Student: The target is the C-terminal cupin domain of a type II phosphomannose isomerase from Cyanobacteriota.

Its sequence is: MSGPVSESGTALDTAVSDRAVVEPPEQRPWGWFELLAEGPGYRVKRLHLDPHQRLSRQRHQHRLEHWLVVLGQGSVELGDAPLSRTQPLEPGSSLIIPPLTIHRAAAGSEGLEIIEVQRGPLLREDDIERFADDYGRV

The starting minibinder is: SPDEDALAKIAARMSDAQLYFIAAILLEQKASPEVTVRVIRIVFKAGKREVYEFMFGFFKMEAKDDPEFQRLLDELEREAKAAQ

Predicted complex (target, then binder):
């Protein structure tokens, strides 16, 4: 992305304020997420799910995730049949999702916000396998 | 060790997902460096190469400020390379 930062321009053009350091949240059909921090072997994201929306049913090959729910309520489906389970999420709920564990968060009527810490020696944005998606991204 | 060889035979019959779940348990329970490295060695002996690579890399980062953990992982890496 990034535009040009607008580069700015005028320096002419004036000096436009450089805002490239702070990017807006990335929009998704279920809400948005923003990257809060990253470094060697980790990325921290805030996920915001709109009321009644849910993430794709997904798994990752090369990352482990820590989730901490900070706002709203909902549920998470973990695993695959016949061993799948659903558990409630409310502020303060936390869990670890190992690699290859199928998972899907769903927001309740107030929405759901999760702080997600991704960890692993080789994190990639395209490390995602989707099995079901309310928005057709499978 | 003979115990590790026996456990490796069991681990060889486990799925990668089950072995990754064990890695999550190691984190959650704050397993000692010795226990952690032993589990990784068992995964290696079981022939679970992708799980080994993930666990080794993951715990190498965990050991950043722990010299004894680093030493144990370095020993494991030498053993693994010699076995290849």
């Amino acid at each position: 992305m990034s535009g040009p930062v607008s580069e700015s321009g005028t320096a002419l053009d004036t000096a436009v304020s450089d805002r490239a350091v702070v990017e807006p949240p990335e929009q998704r059909p279920w809400g948005w997420f923003e990257l809060l921090a990253e470094g060697p072997g980790y990325r921290v994201k805030r996920l915001h799910l709109d009321p009644h929306q849910r993430l794709s049913r997904q798994r990752h090959q090369h990352r482990l995730e820590h989730w901490l729910v900070v706002l709203g309520q909902g549920s998470v489906e973990l695993g695959d049949a016949p061993l799948s389970r659903t558990q409630p999420l409310e502020p303060g709920s936390s869990l670890i999702i190992p690699p290859l564990t199928i998972h899907r968060a769903a927001a309740g009527s107030e929405g759901l916000e999760i702080i997600e810490v991704q960890r692993g020696p080789l994190l990639r944005e395209d490390d995602i396998e989707r099995f079901a998606d309310d928005y057709g991204r499978v | 060790s003979p115990d590790e060889d026996a456990l490796a035979k069991i681990a060889a019959r486990m799925s990668d997902a089950q072995l990754y779940f064990i890695a999550a348990i190691l984190l959650e329970q704050k397993a000692s460096p010795e226990v952690t490295v032993r589990v990784i060695r068992i995964v290696f002996k079981a022939g679970k190469r992708e799980v080994y690579e993930f666990m080794f890399g993951f715990f190498k980062m965990e050991a950043k400020d722990d010299p004894e953990f680093q030493r144990l992982l370095d020993e494991l890496e030498r053993e693994a390379k010699a076995a290849q």

All structures and binding outcomes here are computed predictions, and none comes from an experiment. What does the binder substitution F58G do in the first round?

Tutor: It is predicted to weaken binding. F58, on binder helix 4, rests against the target's L64 and R119. Glycine has no side chain to cover that surface and may also loosen the helix. The variant has no reliable placement on the target, so the starting design remains the parent sequence.

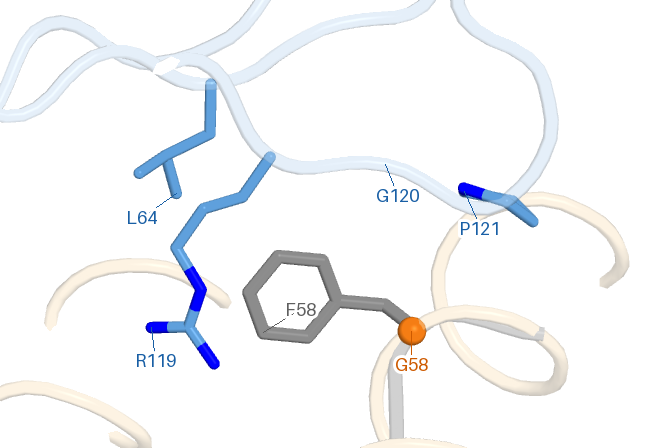
F58G is overlaid on the parent's pose, with the old side chain gray, the new residue orange and target residues L64, R119, G120 and P121 blue. The close-ups each come from a single predicted structure, whose polar contacts are dashed; the text goes by what most predictions agree on, which may be fewer bonds.

Student: What about F54Q, on the same helix?

Tutor: Binding is predicted to diminish sharply. The binder's F54 lies against target H62, P99 and P121, whereas the glutamine variant finds no convincing pose. Proline rings make good partners for an aromatic face, which a flexible, polar amide probably cannot replace.

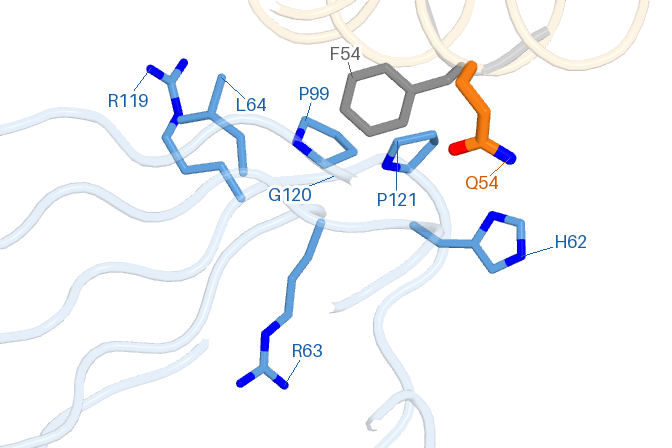
F54Q is shown in the parent's pose beside target H62, P99 and P121.

Student: How does Y20I fare?

Tutor: It is predicted to weaken binding greatly. Y20, on binder helix 2, covers P99 and L100 in a target loop. Isoleucine is hydrophobic but shorter and branched, so it may fail to span that patch. Its own contacts cannot be assigned with confidence.

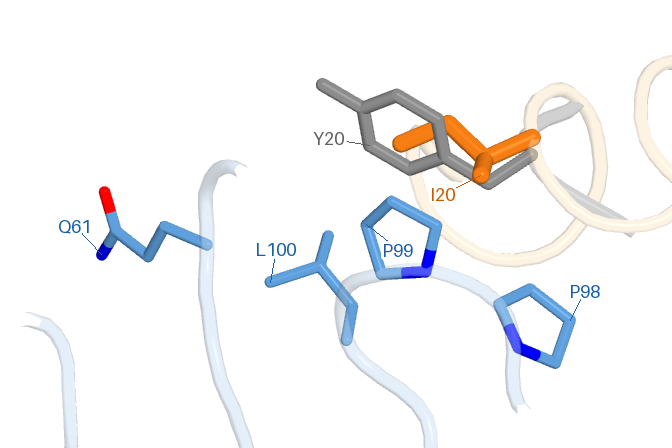
Y20I is superimposed on the parent's pose near target P98, P99 and L100.

Student: And E28Y?

Tutor: This substitution is predicted to diminish binding severely. E28, on binder helix 2, only grazes target I96, and the variant's position is uncertain. So faint a contact does not explain so large a loss.

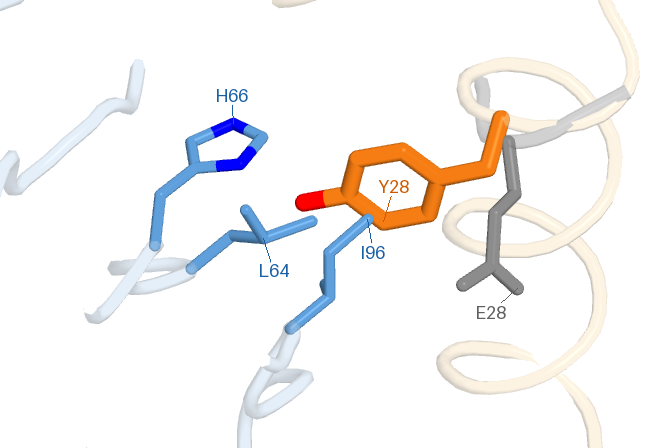
E28Y appears in the parent's pose with target L64, H66 and I96.

Student: What happens with M61E?

Tutor: Binding is predicted to weaken substantially. M61, on binder helix 4, sits against target G41, G120 and P121, and with glutamate no dependable complex emerges. Those loop residues offer no countercharge, so drawing a carboxylate out of water there is probably costly.

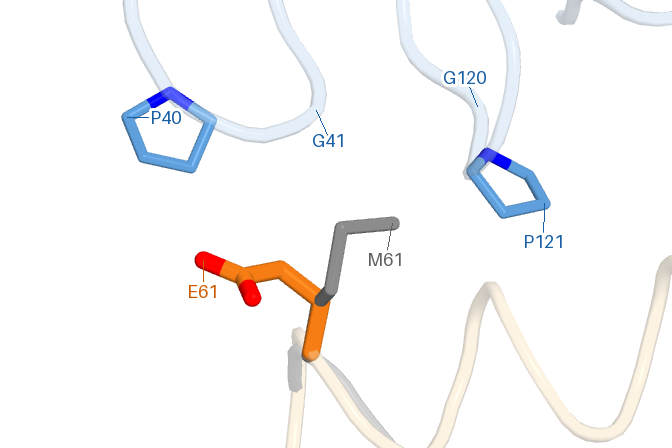
M61E is laid onto the parent's pose by target G41, G120 and P121.

Student: Back at binder position 58, what does F58R do?

Tutor: It is predicted to diminish binding greatly. The phenylalanine's packing against target L64 and R119 gives way to an unresolved pose. Arginine would bring a positive charge close to R119, and together with the glycine result this suggests a need for nonpolar bulk.

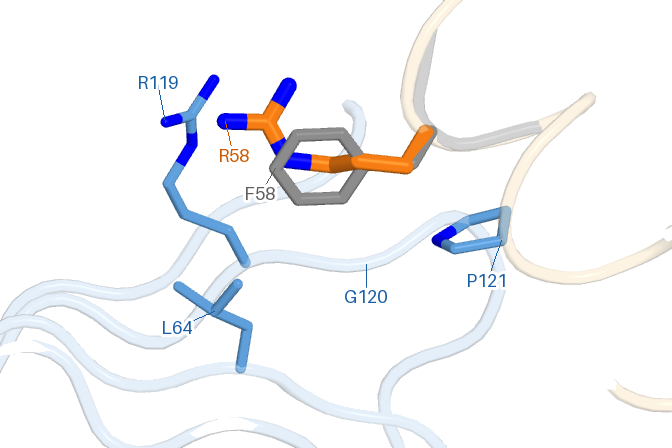
F58R is overlaid on the parent's pose next to target L64 and R119.

Student: What comes of F21V?

Tutor: Predicted binding weakens sharply. F21, on binder helix 2, just brushes target P98, and the valine variant cannot be placed reliably. The contacts leave this unexplained, though the ring may support the binder's own fold, and valine is less suited to helices.

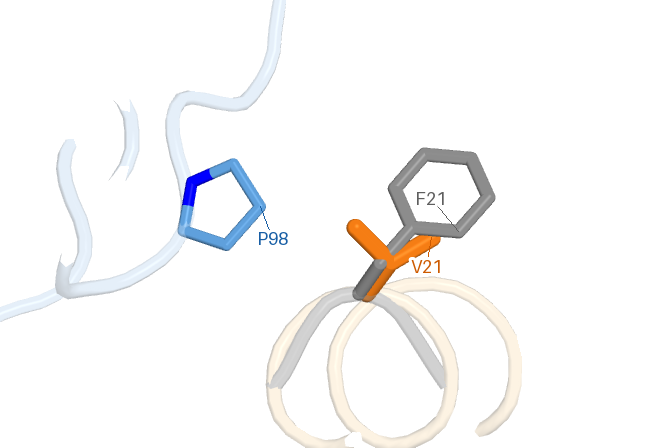
F21V is shown in the parent's pose with target P98.

Student: How about Y20F?

Tutor: It is predicted to weaken binding by a wide margin. Only the hydroxyl is removed from the ring that meets target P99 and L100, yet the pose becomes doubtful. Isoleucine also lacks that group, so it may matter, although no hydrogen bond to the target is modelled for it.

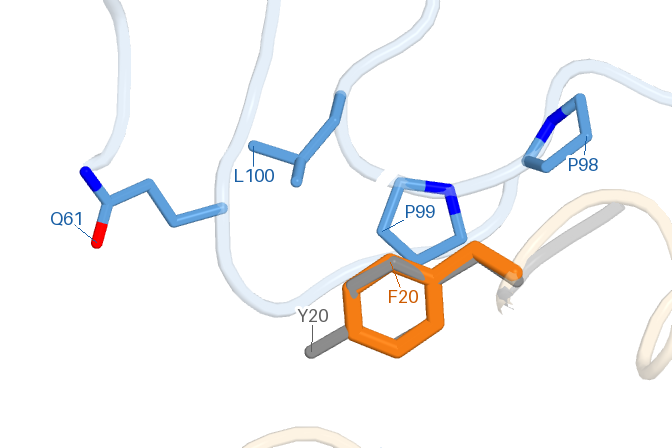
Y20F is superimposed on the parent's pose beside target Q61, P99 and L100.

Student: What is the outcome for F54L?

Tutor: Binding is predicted to diminish steeply. Leucine keeps the position nonpolar, but no trustworthy arrangement replaces the ring's contacts with target H62, P99 and P121. Hydrophobicity alone seems insufficient, and a broad, flat surface is probably needed.

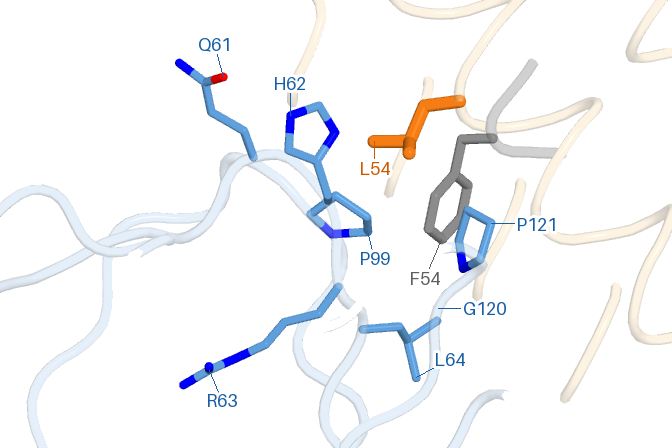
F54L is shown among target H62, L64, P99 and P121.

Student: And the round with A17F?

Tutor: That substitution is predicted to weaken binding. A17, on binder helix 2, lightly touches target L100. Where a phenylalanine would sit is unclear, but it could crowd a loop that a methyl group already reaches.

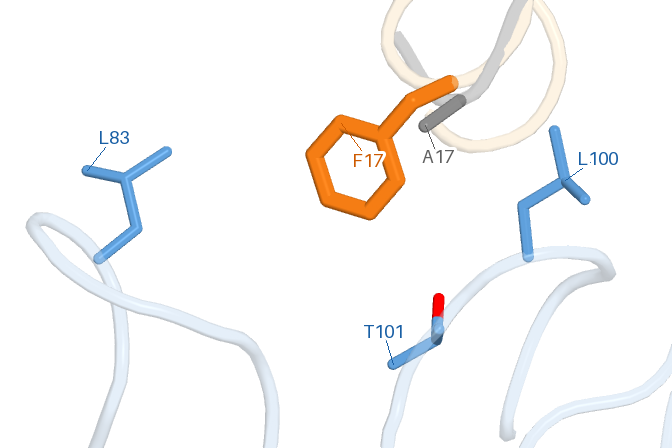
A17F appears with target L83, L100 and T101.

Student: What does E28M do?

Tutor: It is predicted to diminish binding. Methionine might seem a natural partner for target I96, which the binder's E28 hardly reaches, but no well-defined complex forms. Since tyrosine also loses ground, glutamate's charge or polarity may be useful at this edge.

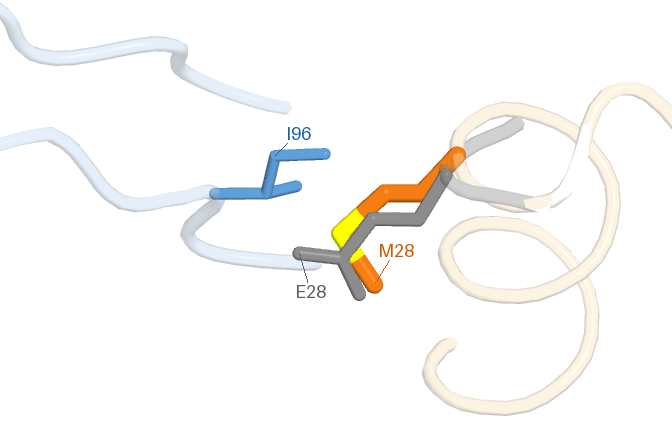
E28M is laid onto the parent's pose near target I96.

Student: What about D16L?

Tutor: Binding is predicted to weaken greatly. D16, on binder helix 2, has only a glancing contact with target L100, and the variant's placement is unreliable. The interface gives no clear reason, though aspartate near the start of a helix often stabilizes it.

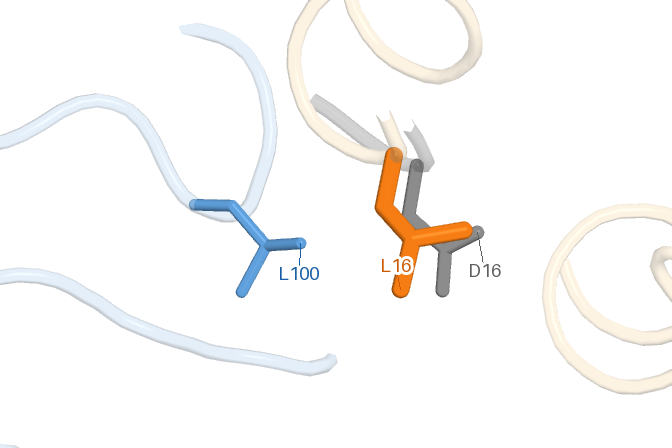
D16L is overlaid on the parent's pose beside target L100.

Student: How does M61R turn out?

Tutor: It is predicted to diminish binding severely. Methionine's fit against target G41, G120 and P121 has no credible counterpart with arginine. Charges of both signs now fare badly, suggesting that this patch prefers a neutral side chain.

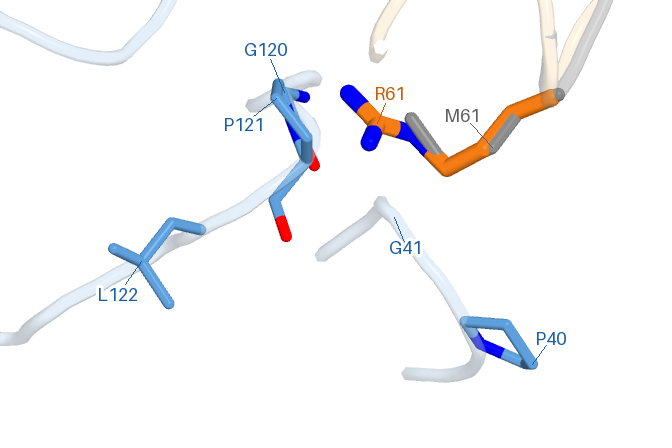
M61R appears in the parent's pose with target G41, G120, P121 and L122.

Student: And A17I?

Tutor: Predicted binding diminishes sharply. Alanine skims target L100, while isoleucine leaves the binder without a settled position. As with phenylalanine, space may be short, and branching next to the backbone could add strain.

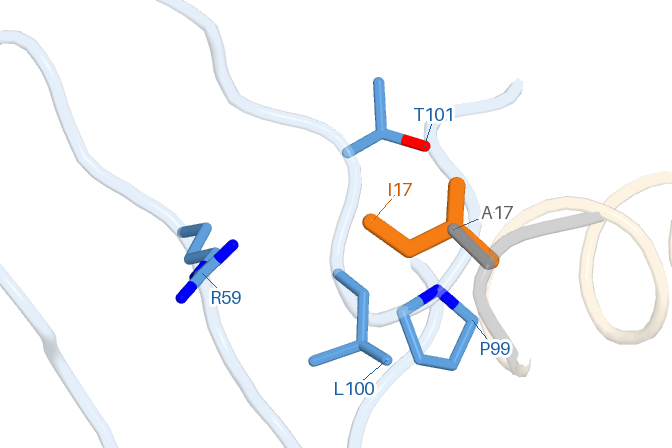
A17I is superimposed on the parent's pose near target P99, L100 and T101.

Student: What follows from M61W?

Tutor: It is predicted to weaken binding. Tryptophan is uncharged, but it yields no secure pose in place of methionine's packing against target G41, G120 and P121. Its rigid double ring may be too bulky so close to the target's backbone.

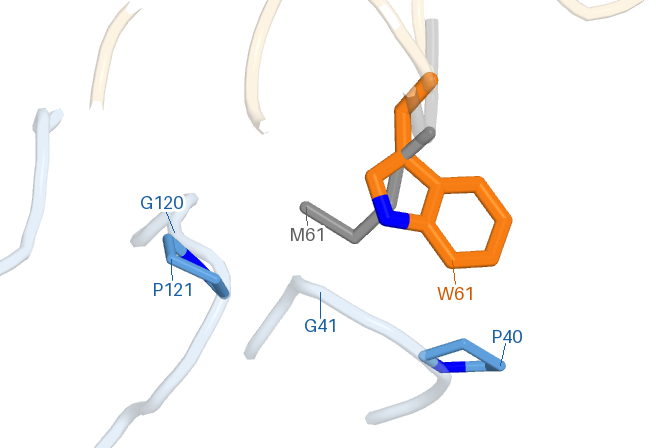
M61W is shown beside target P40, G41, G120 and P121.

Student: What does F54W do?

Tutor: It is predicted to boost binding greatly. The binder's W54 keeps phenylalanine's contacts with target H62, P99 and P121, reaches L64 as well, and forms a hydrogen bond to the backbone of H62. Tryptophan offers the aromatic face that glutamine and leucine lack, plus a ring NH that can donate to a backbone carbonyl. The wider packing and the hydrogen bond plausibly both help. F54W is carried forward into the parent sequence.

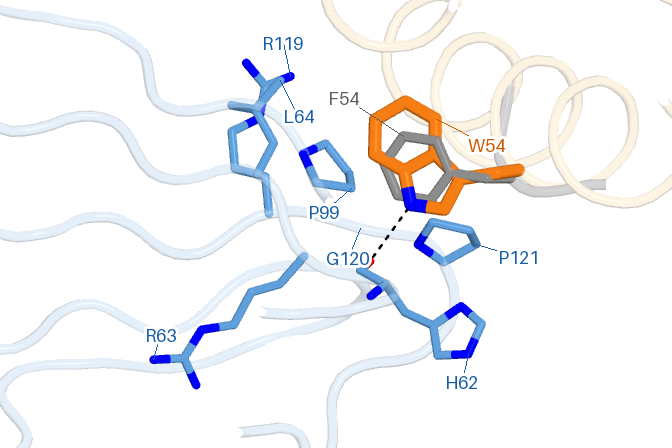
F54W is shown among target H62, L64, P99 and P121.

Student: On that parent sequence, what does M61L do?

Tutor: It is predicted to strengthen binding. Leucine only brushes target G41, G120 and P121, where methionine packs more fully. Meanwhile, the binder's F58 gains contact with target G120, and its E28 loses contact with target I96. A compact, neutral side chain may let helix 4 settle closer without the charge or bulk of the other replacements, though the contacts do not establish the cause. M61L is kept.

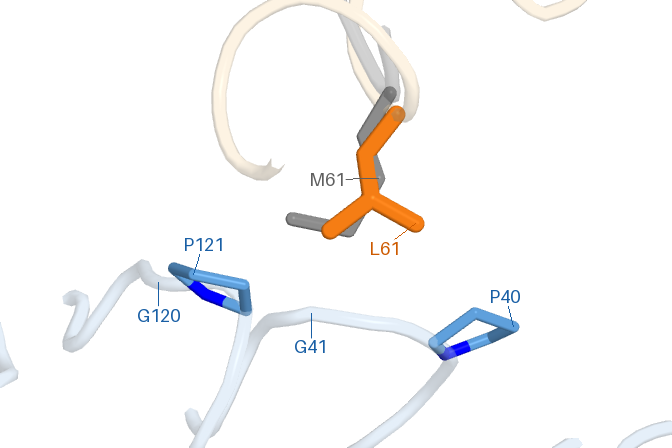
M61L appears with target P40, G41, G120 and P121.

Student: Which design is best overall?

Tutor: The one carrying F54W+M61L, which is predicted to bind far more strongly than the starting design and has a confidently modelled interface.

Its sequence is: SPDEDALAKIAARMSDAQLYFIAAILLEQKASPEVTVRVIRIVFKAGKREVYEWMFGFFKLEAKDDPEFQRLLDELEREAKAAQ

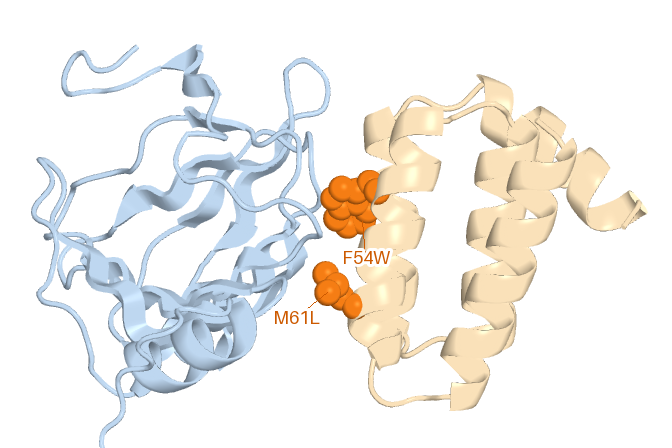
The whole final complex is shown with the target pale blue, the binder pale orange and the side chains from F54W+M61L as orange spheres.

Student: What does this target want from a binder?

Tutor: The predictions favor a largely nonpolar face, built from binder helices 2 and 4, that covers the target's proline-containing loops and neighboring strands.

On helix 4, they favor tryptophan at 54, lying against target H62, L64, P99 and P121 and hydrogen bonding to the H62 backbone. Phenylalanine at 58 covers target L64, R119 and G120, and position 61 does best with a medium-sized aliphatic residue, leucine ahead of methionine.

On helix 2, they favor tyrosine at 20 against target P99 and L100, and a small alanine at 17, which rests against L100 in the final complex. The binder's A24 and L27 meet target P98 and L64 respectively, and on helix 4 its E62 forms a salt bridge with target R119. Those positions are never varied, so their preferences remain open.

The predictions argue against glutamine or leucine at binder position 54, glycine or arginine at 58, charge or a bulky ring at 61, larger residues at 17, and even the loss of the hydroxyl at 20. They also favor keeping the binder's D16, F21 and E28, a reminder that a residue with little target contact is not necessarily free to change.